# A nanobody against a helical face of a GYD domain protein

The surface covered by this nanobody lay on the helices of a GYD domain-containing protein from Pseudomonadota. It combined a nonpolar patch of methionine, phenylalanine, leucine and isoleucine with charged lysines and glutamates. Every structure and binding outcome described here was computed rather than measured.

Target sequence: MSYVTVSNWNLESWDDSMLGIAQDKFVPMIQALGATTVSMVRTGDLSMMVVTHYPDGETAKIAAEKISEIRSEAAAEFSMSLVSVQAGEVLASG

Starting nanobody: QVQLQESGGGLVQAGGSLRLSCAASGNLAGIGAVGWYRQAPGKEREFVAAIFRGGSTDYADSVKGRFTISRDNAKNTVYLQMNSLKPEDTAVYYCASLSMKYWGQGTQVTVSS

Backbone model:
Amino acid sequence: MSYVTVSNWNLESWDDSMLGIAQDKFVPMIQALGATTVSMVRTGDLSMMVVTHYPDGETAKIAAEKISEIRSEAAAEFSMSLVSVQAGEVLASG
Amino acid sequence: QVQLQESGGGLVQAGGSLRLSCAASGNLAGIGAVGWYRQAPGKEREFVAAIFRGGSTDYADSVKGRFTISRDNAKNTVYLQMNSLKPEDTAVYYCASLSMKYWGQGTQVTVSS
Repeated sequence: MSYVTVSNWNLESWDDSMLGIAQDKFVPMIQALGATTVSMVRTGDLSMMVVTHYPDGETAKIAAEKISEIRSEAAAEFSMSLVSVQAGEVLASG
Repeated sequence: QVQLQESGGGLVQAGGSLRLSCAASGNLAGIGAVGWYRQAPGKEREFVAAIFRGGSTDYADSVKGRFTISRDNAKNTVYLQMNSLKPEDTAVYYCASLSMKYWGQGTQVTVSS
């Protein structure tokens, strides 16, 4: 069954370069770890959500340690802080 | 702040090999992941390979089995060994980490048929 992780972030400020770096560096790197899609979603003026789909929970589990390293770099680069991470199997989709 | 600089590009015949170097100005061991990306004329930048602080690696499907990324923390350097080069590997190659907001100038790799 496919698997999703959701991370929520607070930003100190919005940095216009974030979109280019996300598209050119973060998304391809996370996809190389086995993610099928990666979406960075603006949820407020200084908040965002990263939604990552995997083909299964084992792929997500193997990726988790490397994702922690990527999250640490993103936090430093964009002056943002991790609020929460949730993850689970996809029970239904369309 | 760690800065990364690429070198080792050049002209090579198809089937040949090159090794690119990515020299760090600071402590490479503190960087979570270093990646190589490439951009051919008229195309978007694409992911090539990454190496993580723990030593694990990931590759784009188009280079798996031909390219090997490695890191030498004592020399503060990440390497990309490129074997069995094809004309479609022709591009400017960039190394980068997520802690850097900017792309450098890169190193040109040209593979002639």

Numbering runs sequentially along each chain, without antibody conventions. At the start, the binder's framework residues Y37, F47 and W103 lay against the target stretch from D24 to A32. CDR1 reached target E73, CDR2 met target M29, K66, E69 and I70, and CDR3 gathered around target K25 and F26. Each variant was made from the best design so far and compared with it.

## 1. D58Q and S97D

D58Q and S97D in the binder were predicted to make it a far poorer binder than the starting design. D58 in CDR2 had formed a salt bridge with target K66, and the backbone of S97 in CDR3 had hydrogen-bonded to target K25. The variant could not be placed reliably on the target, so neither the charge removed nor the charge added could be blamed alone.

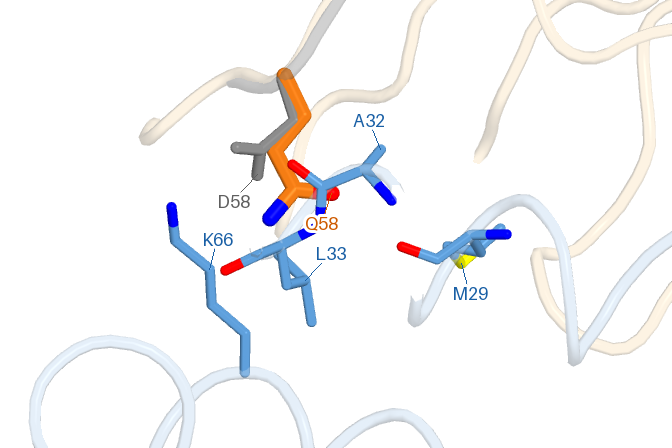
D58Q overlaid on the earlier pose, with the old side chain in gray, the new one in orange, and target M29, A32, L33 and K66 in blue. In every panel, a dashed line is a polar contact in that particular model; the text counts only contacts that most of the models share.

## 2. G32A and G54Y

With G32A and G54Y, the modelled hold on the target was far looser. G32 in CDR1 had only grazed target E73, and G54 in CDR2 had made no lasting contact. No dependable complex emerged. Glycine permits backbone turns that other residues resist, so either loop may have been distorted.

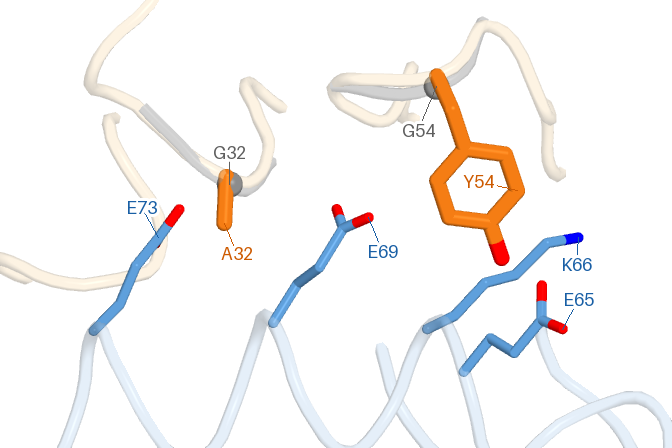
G54Y and G32A overlaid on the earlier pose, near target E65, K66, E69 and E73.

## 3. A33I

Against the starting design, the A33I variant won on predicted affinity by a wide margin. Alanine at this CDR1 position had offered a backbone hydrogen bond to target E73. Isoleucine lay against target M29, E69, I70 and E73, apparently filling nonpolar space that a methyl group could not reach. This became the best design so far.

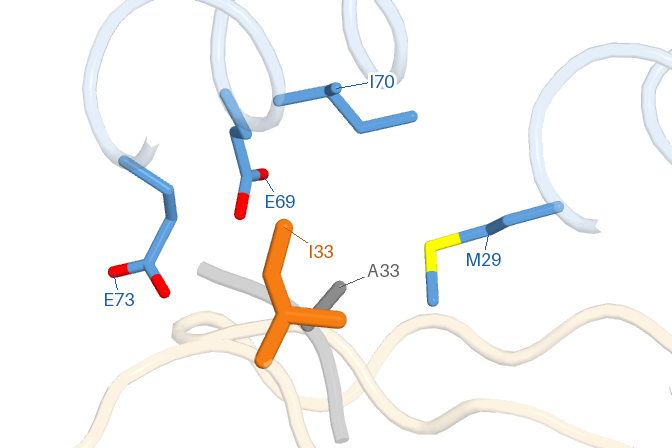
A33I with target M29, E69, I70 and E73.

## 4. L98S

The L98S variant was predicted to be a weaker binder than the A33I design. Leucine in CDR3 had touched target K25, F26, M29, I70 and E73. Serine retained F26 and hydrogen-bonded to E73, while binder D58 gained contacts with target A32 and L33. These gains evidently did not pay for placing a polar group in largely nonpolar surroundings.

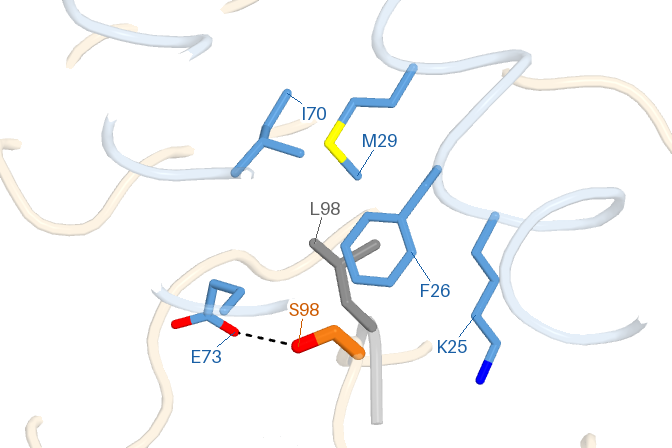
L98S with target K25, F26, M29, I70 and E73.

## 5. I33V and T57S

What I33V and T57S produced was weaker predicted binding. Valine, one carbon shorter, lost target I70, although its backbone bonded to target E73. Serine in CDR2 preserved the backbone hydrogen bond from position 57 to target K66. Elsewhere, binder R53 lost its salt bridge with E73. Poorer filling at position 33 was a plausible cause, but was not tested alone.

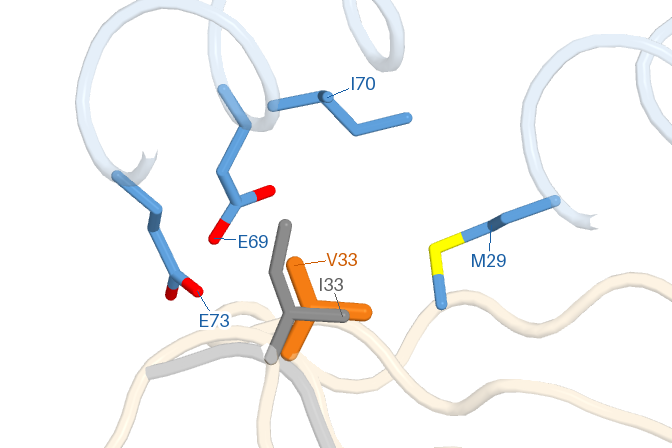
I33V with target M29, E69, I70 and E73.

## 6. R53Y

R53Y in the binder likely made it far poorer at binding than the best design so far. This CDR2 arginine had formed a salt bridge with target E73 and a backbone hydrogen bond to target E69. With tyrosine, no trustworthy pose was found. A rigid, neutral ring probably suited these glutamates less well than a flexible cation.

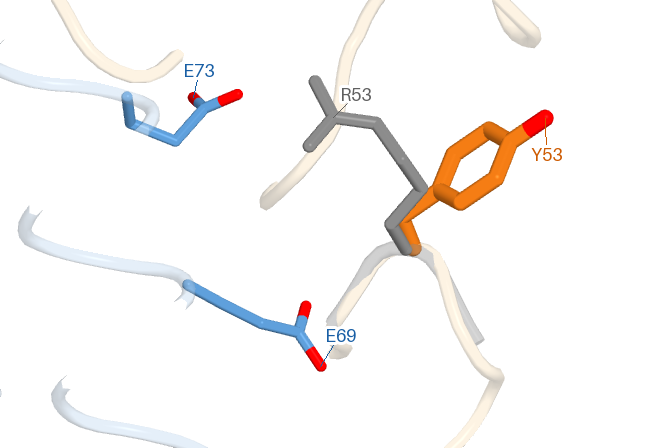
R53Y overlaid on the earlier pose, beside target E69 and E73.

## 7. S97N and L98S

Judged against the best design so far, the S97N and L98S variant had a looser predicted hold. Asparagine only brushed target K25, without the former backbone hydrogen bond. S98 again exchanged broad contact for a touch on target F26 and a bond to target E73. L98S alone had already been unfavorable, and S97N did not rescue it.

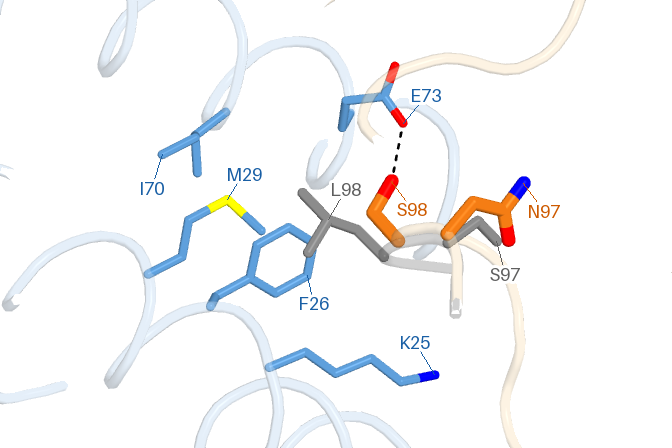
L98S and S97N with target K25, F26, M29, I70 and E73.

## 8. D58R

The D58R variant lost heavily on predicted affinity. In the A33I design, aspartate rested against target L33. Arginine kept that contact and bonded to the backbone of target A32, but the backbone bonds from binder T57 to target K66 and binder S97 to target K25 disappeared. A long cation near K66 may have unsettled the fit.

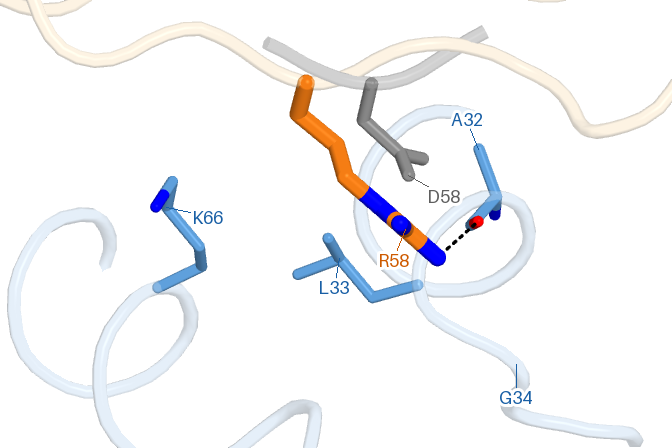
D58R with target A32, L33, G34 and K66.

## 9. S56A

The S56A variant was no different from the best design so far in predicted binding. Serine and alanine alike made only glancing contact with target K66, so this CDR2 hydroxyl seemed dispensable here. Binder K101 lost a salt bridge with target D15, and binder L98 lost target E73, at no evident cost. The replacement was not retained.

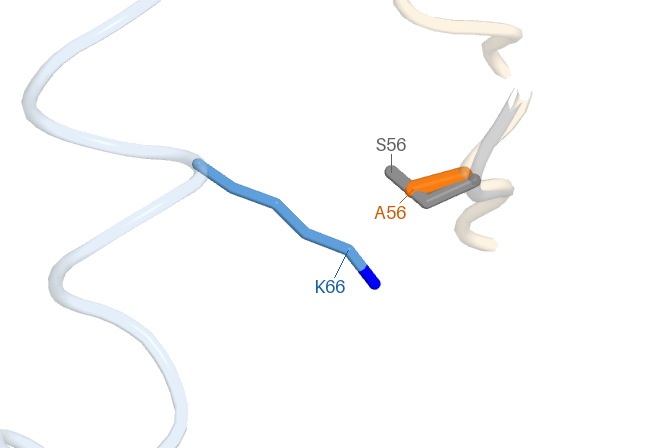
S56A beside target K66.

## 10. I33M and L98R

What I33M and L98R produced was much weaker predicted binding. Both original side chains had touched target M29, I70 and E73, and the variant had no well-defined position on the target. Arginine may have forced a charge into the nonpolar patch, though methionine's separate effect remained unknown.

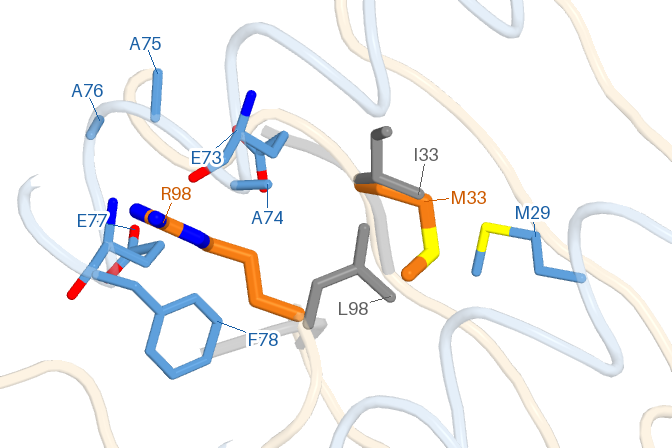
L98R and I33M overlaid on the earlier pose, with target M29 and E73 through F78.

## 11. A96G and L98N

A96G and L98N in CDR3 gave what was likely a poorer binder. Without alanine's methyl group, position 96 scarcely reached target K25, and asparagine kept only target F26 among leucine's partners. Binder F52 gained contact with target M29. The result again suggested that polar residues were ill suited to position 98, although glycine could have contributed.

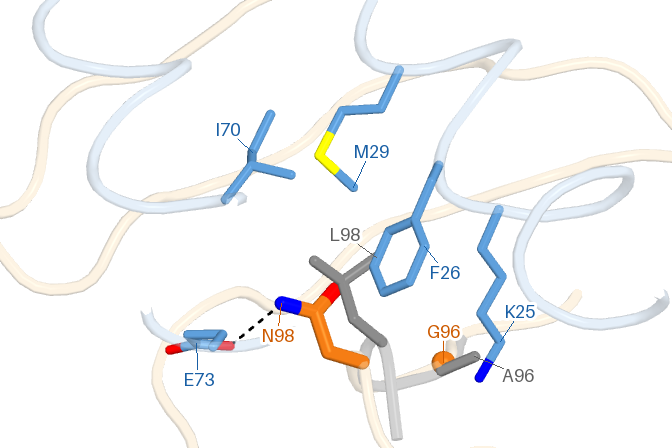
L98N and A96G with target K25, F26, M29, I70 and E73.

## 12. D58I and K101P

With D58I and K101P, the predicted hold was firmer than that of the A33I design. Isoleucine added target M29 to the existing contact with target L33, extending the nonpolar cover. Proline in CDR3 gave up lysine's salt bridge with target D15 and only skimmed target S17, I21 and K25.

Binder S56 gained a hydrogen bond to target E69, and the backbone of binder Y102 gained one to K25, while some contacts of binder I33, A50 and F52 lapsed. Better burial and a stiffer loop were both possible explanations. Both replacements were carried forward in the new best design so far.

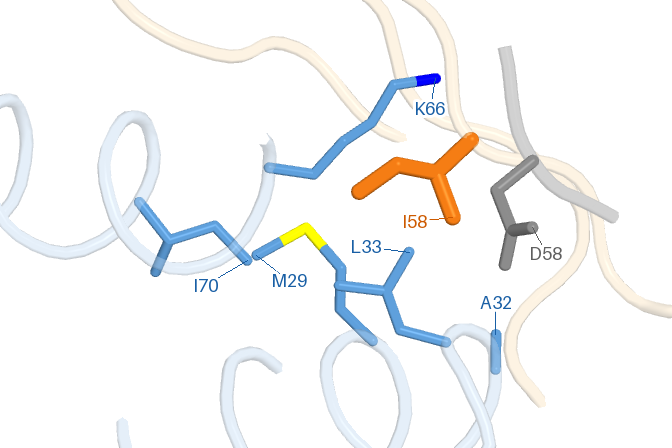
D58I with target M29, A32, L33, K66 and I70.

## 13. G54S and S99T

Against the best design so far, the G54S and S99T variant tied on predicted affinity. S54 made a faint contact with target E69, where glycine had made none. T99 in CDR3 stayed against target E77 but lost serine's hydrogen bond to it. Both sites appeared to tolerate small changes, and neither replacement was kept.

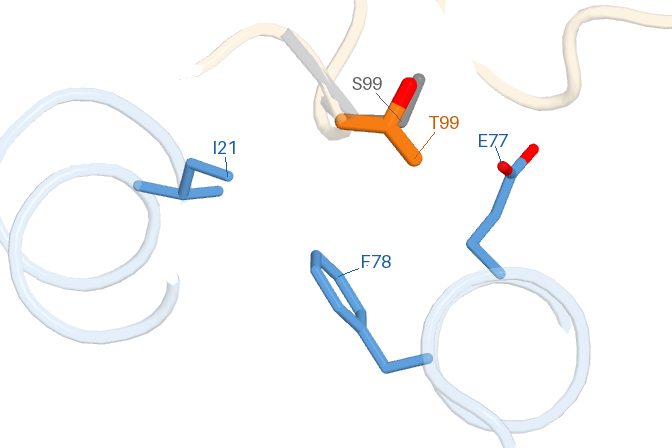
S99T with target I21, E77 and F78.

## 14. I58Y and S99K

The I58Y and S99K variant was a weaker binder in the prediction. Tyrosine bonded to the backbone of target A32 and L33 and touched target K66, but left target M29. Binder L98 also lost M29, along with target K25. Lysine lay against target E77 without a salt bridge. The new polar bonds may not have compensated for the reduced cover of M29.

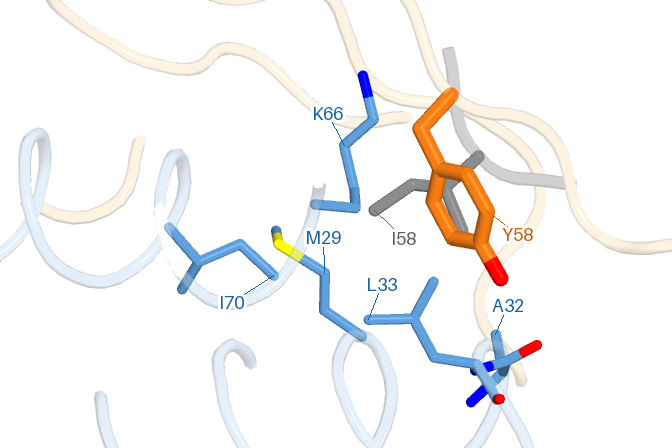
I58Y with target M29, A32, L33, K66 and I70.

## 15. T57D and L98M

What T57D and L98M produced was essentially unaltered predicted binding. Aspartate preserved the bond to target K66, as might be expected of one made through the binder's backbone. Methionine lost target M29 but still met target K25 and F26, consistent with position 98 accepting another nonpolar side chain. Neither replacement was carried forward.

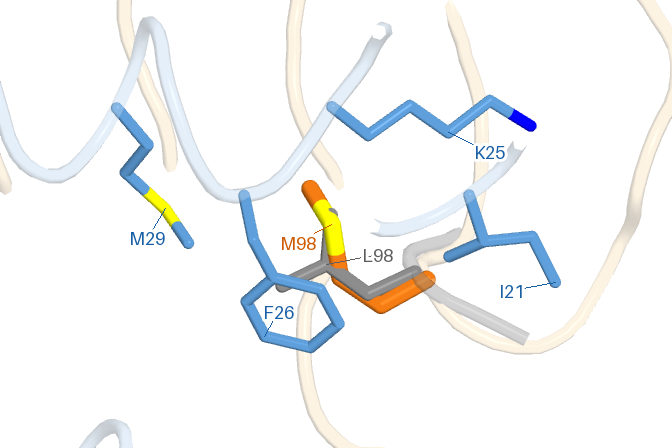
L98M with target I21, K25, F26 and M29.

## 16. S56R and P101Q

S56R and P101Q in the binder were expected to leave it far poorer at binding. Arginine replaced serine's hydrogen bond to target E69 with salt bridges to target E65 and E69, and glutamine rested against target S17. The backbone bond to target K25 from binder Y102 vanished, while one from binder S97 returned. These contacts did not explain so large a decline.

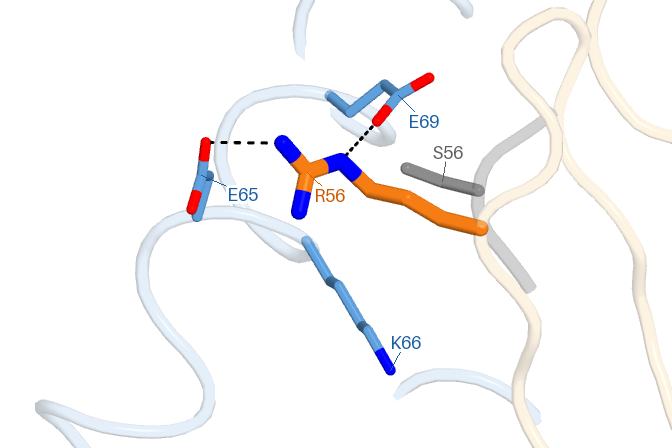
S56R with target E65, K66 and E69.

## 17. L98A

Judged against the best design so far, the L98A variant's modelled hold was neither firmer nor looser. Alanine retained target F26 and relinquished target K25 and M29. The earlier trouble with serine may therefore have reflected polarity more than size. However, the background had changed, and leucine already reached less of the target than before. Leucine stayed.

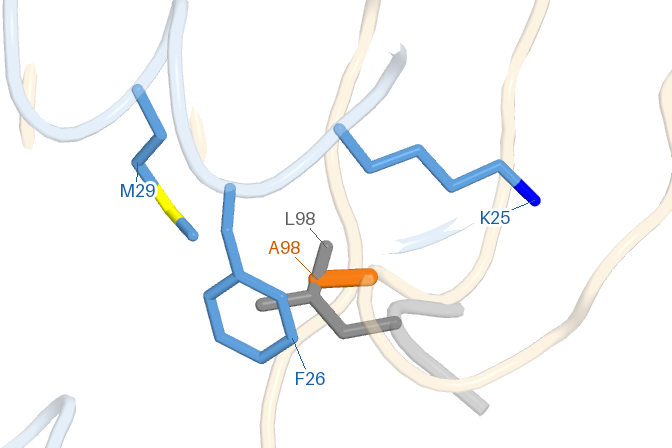
L98A with target K25, F26 and M29.

## 18. F52N and S56N

The F52N and S56N variant lost by a large margin on predicted affinity. F52 in CDR2 had covered target E69 and I70, whereas N52 turned to hydrogen-bond with target E73. N56 kept the bond to E69. Binder I33 lost target M29, binder T57 lost its bond to target K66, and binder K64 came close to that like-charged lysine. Removing a nonpolar side chain at 52 may have shifted the loop.

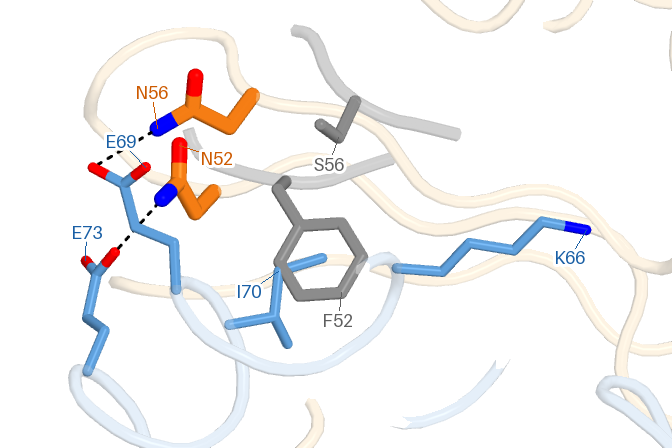
F52N and S56N with target K66, E69, I70 and E73.

## 19. F52L and M100S

The F52L and M100S variant was predicted to be a stronger binder than the best design so far. Leucine lay against target E69 and E73 in place of E69 and I70, and serine preserved methionine's backbone bond to target K25. Binder A50 regained target M29, and the backbones of binder I33 and R53 bonded to E73, although R53 lost its salt bridge. A smaller nonpolar residue at 52 may have let the loops settle closer, but the replacements were not separated. Both were kept.

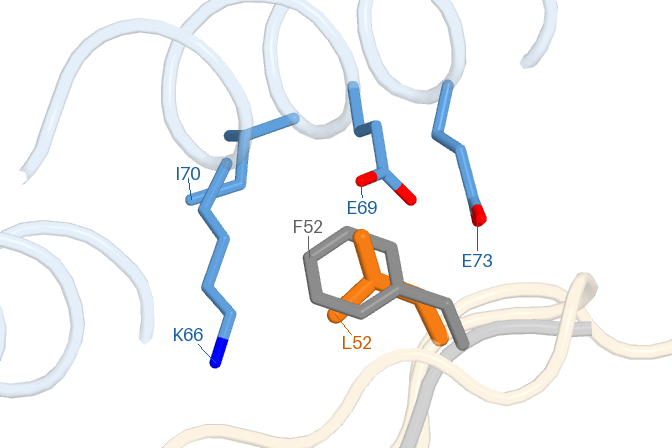
F52L with target K66, E69, I70 and E73.

## What the target asks of a binder

The best design overall carried A33I, F52L, D58I, M100S and K101P. Its interface was modelled with confidence, and its predicted binding far surpassed that of the start.

Final nanobody: QVQLQESGGGLVQAGGSLRLSCAASGNLAGIGIVGWYRQAPGKEREFVAAILRGGSTIYADSVKGRFTISRDNAKNTVYLQMNSLKPEDTAVYYCASLSSPYWGQGTQVTVSS

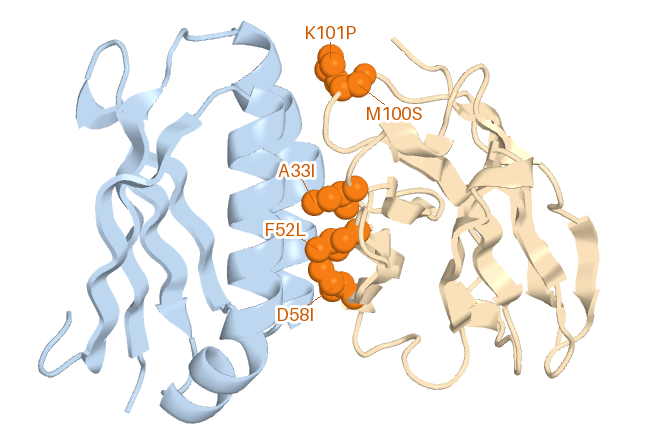
The final complex, with the target in pale blue, the binder in pale orange, and side chains that differ from the start as orange spheres.

The predictions favored nonpolar cover around target M29, supplied by binder I33, F47, A50, I58 and L98. Isoleucine at 33 was the only replacement shown to help on its own, while isoleucine at 58 and leucine at 52 each belonged to a favorable pair. Position 98, against target F26, accepted leucine, methionine or alanine.

Around this patch, the favored design held target K25 with binder Y37, A96, W103 and the CDR3 backbone, and target K66 and E73 through backbone hydrogen bonds. It kept arginine at binder position 53, small residues at 54, 56 and 99, and proline at 101.

The predictions argued against polar or charged side chains at binder position 98, arginine at 58 and tyrosine at 53. Evidence against asparagine at 52 and tyrosine at 58 came only from paired replacements. Extra hydrogen bonds and salt bridges were poor guides by themselves, since several variants gained them and still fell in predicted affinity.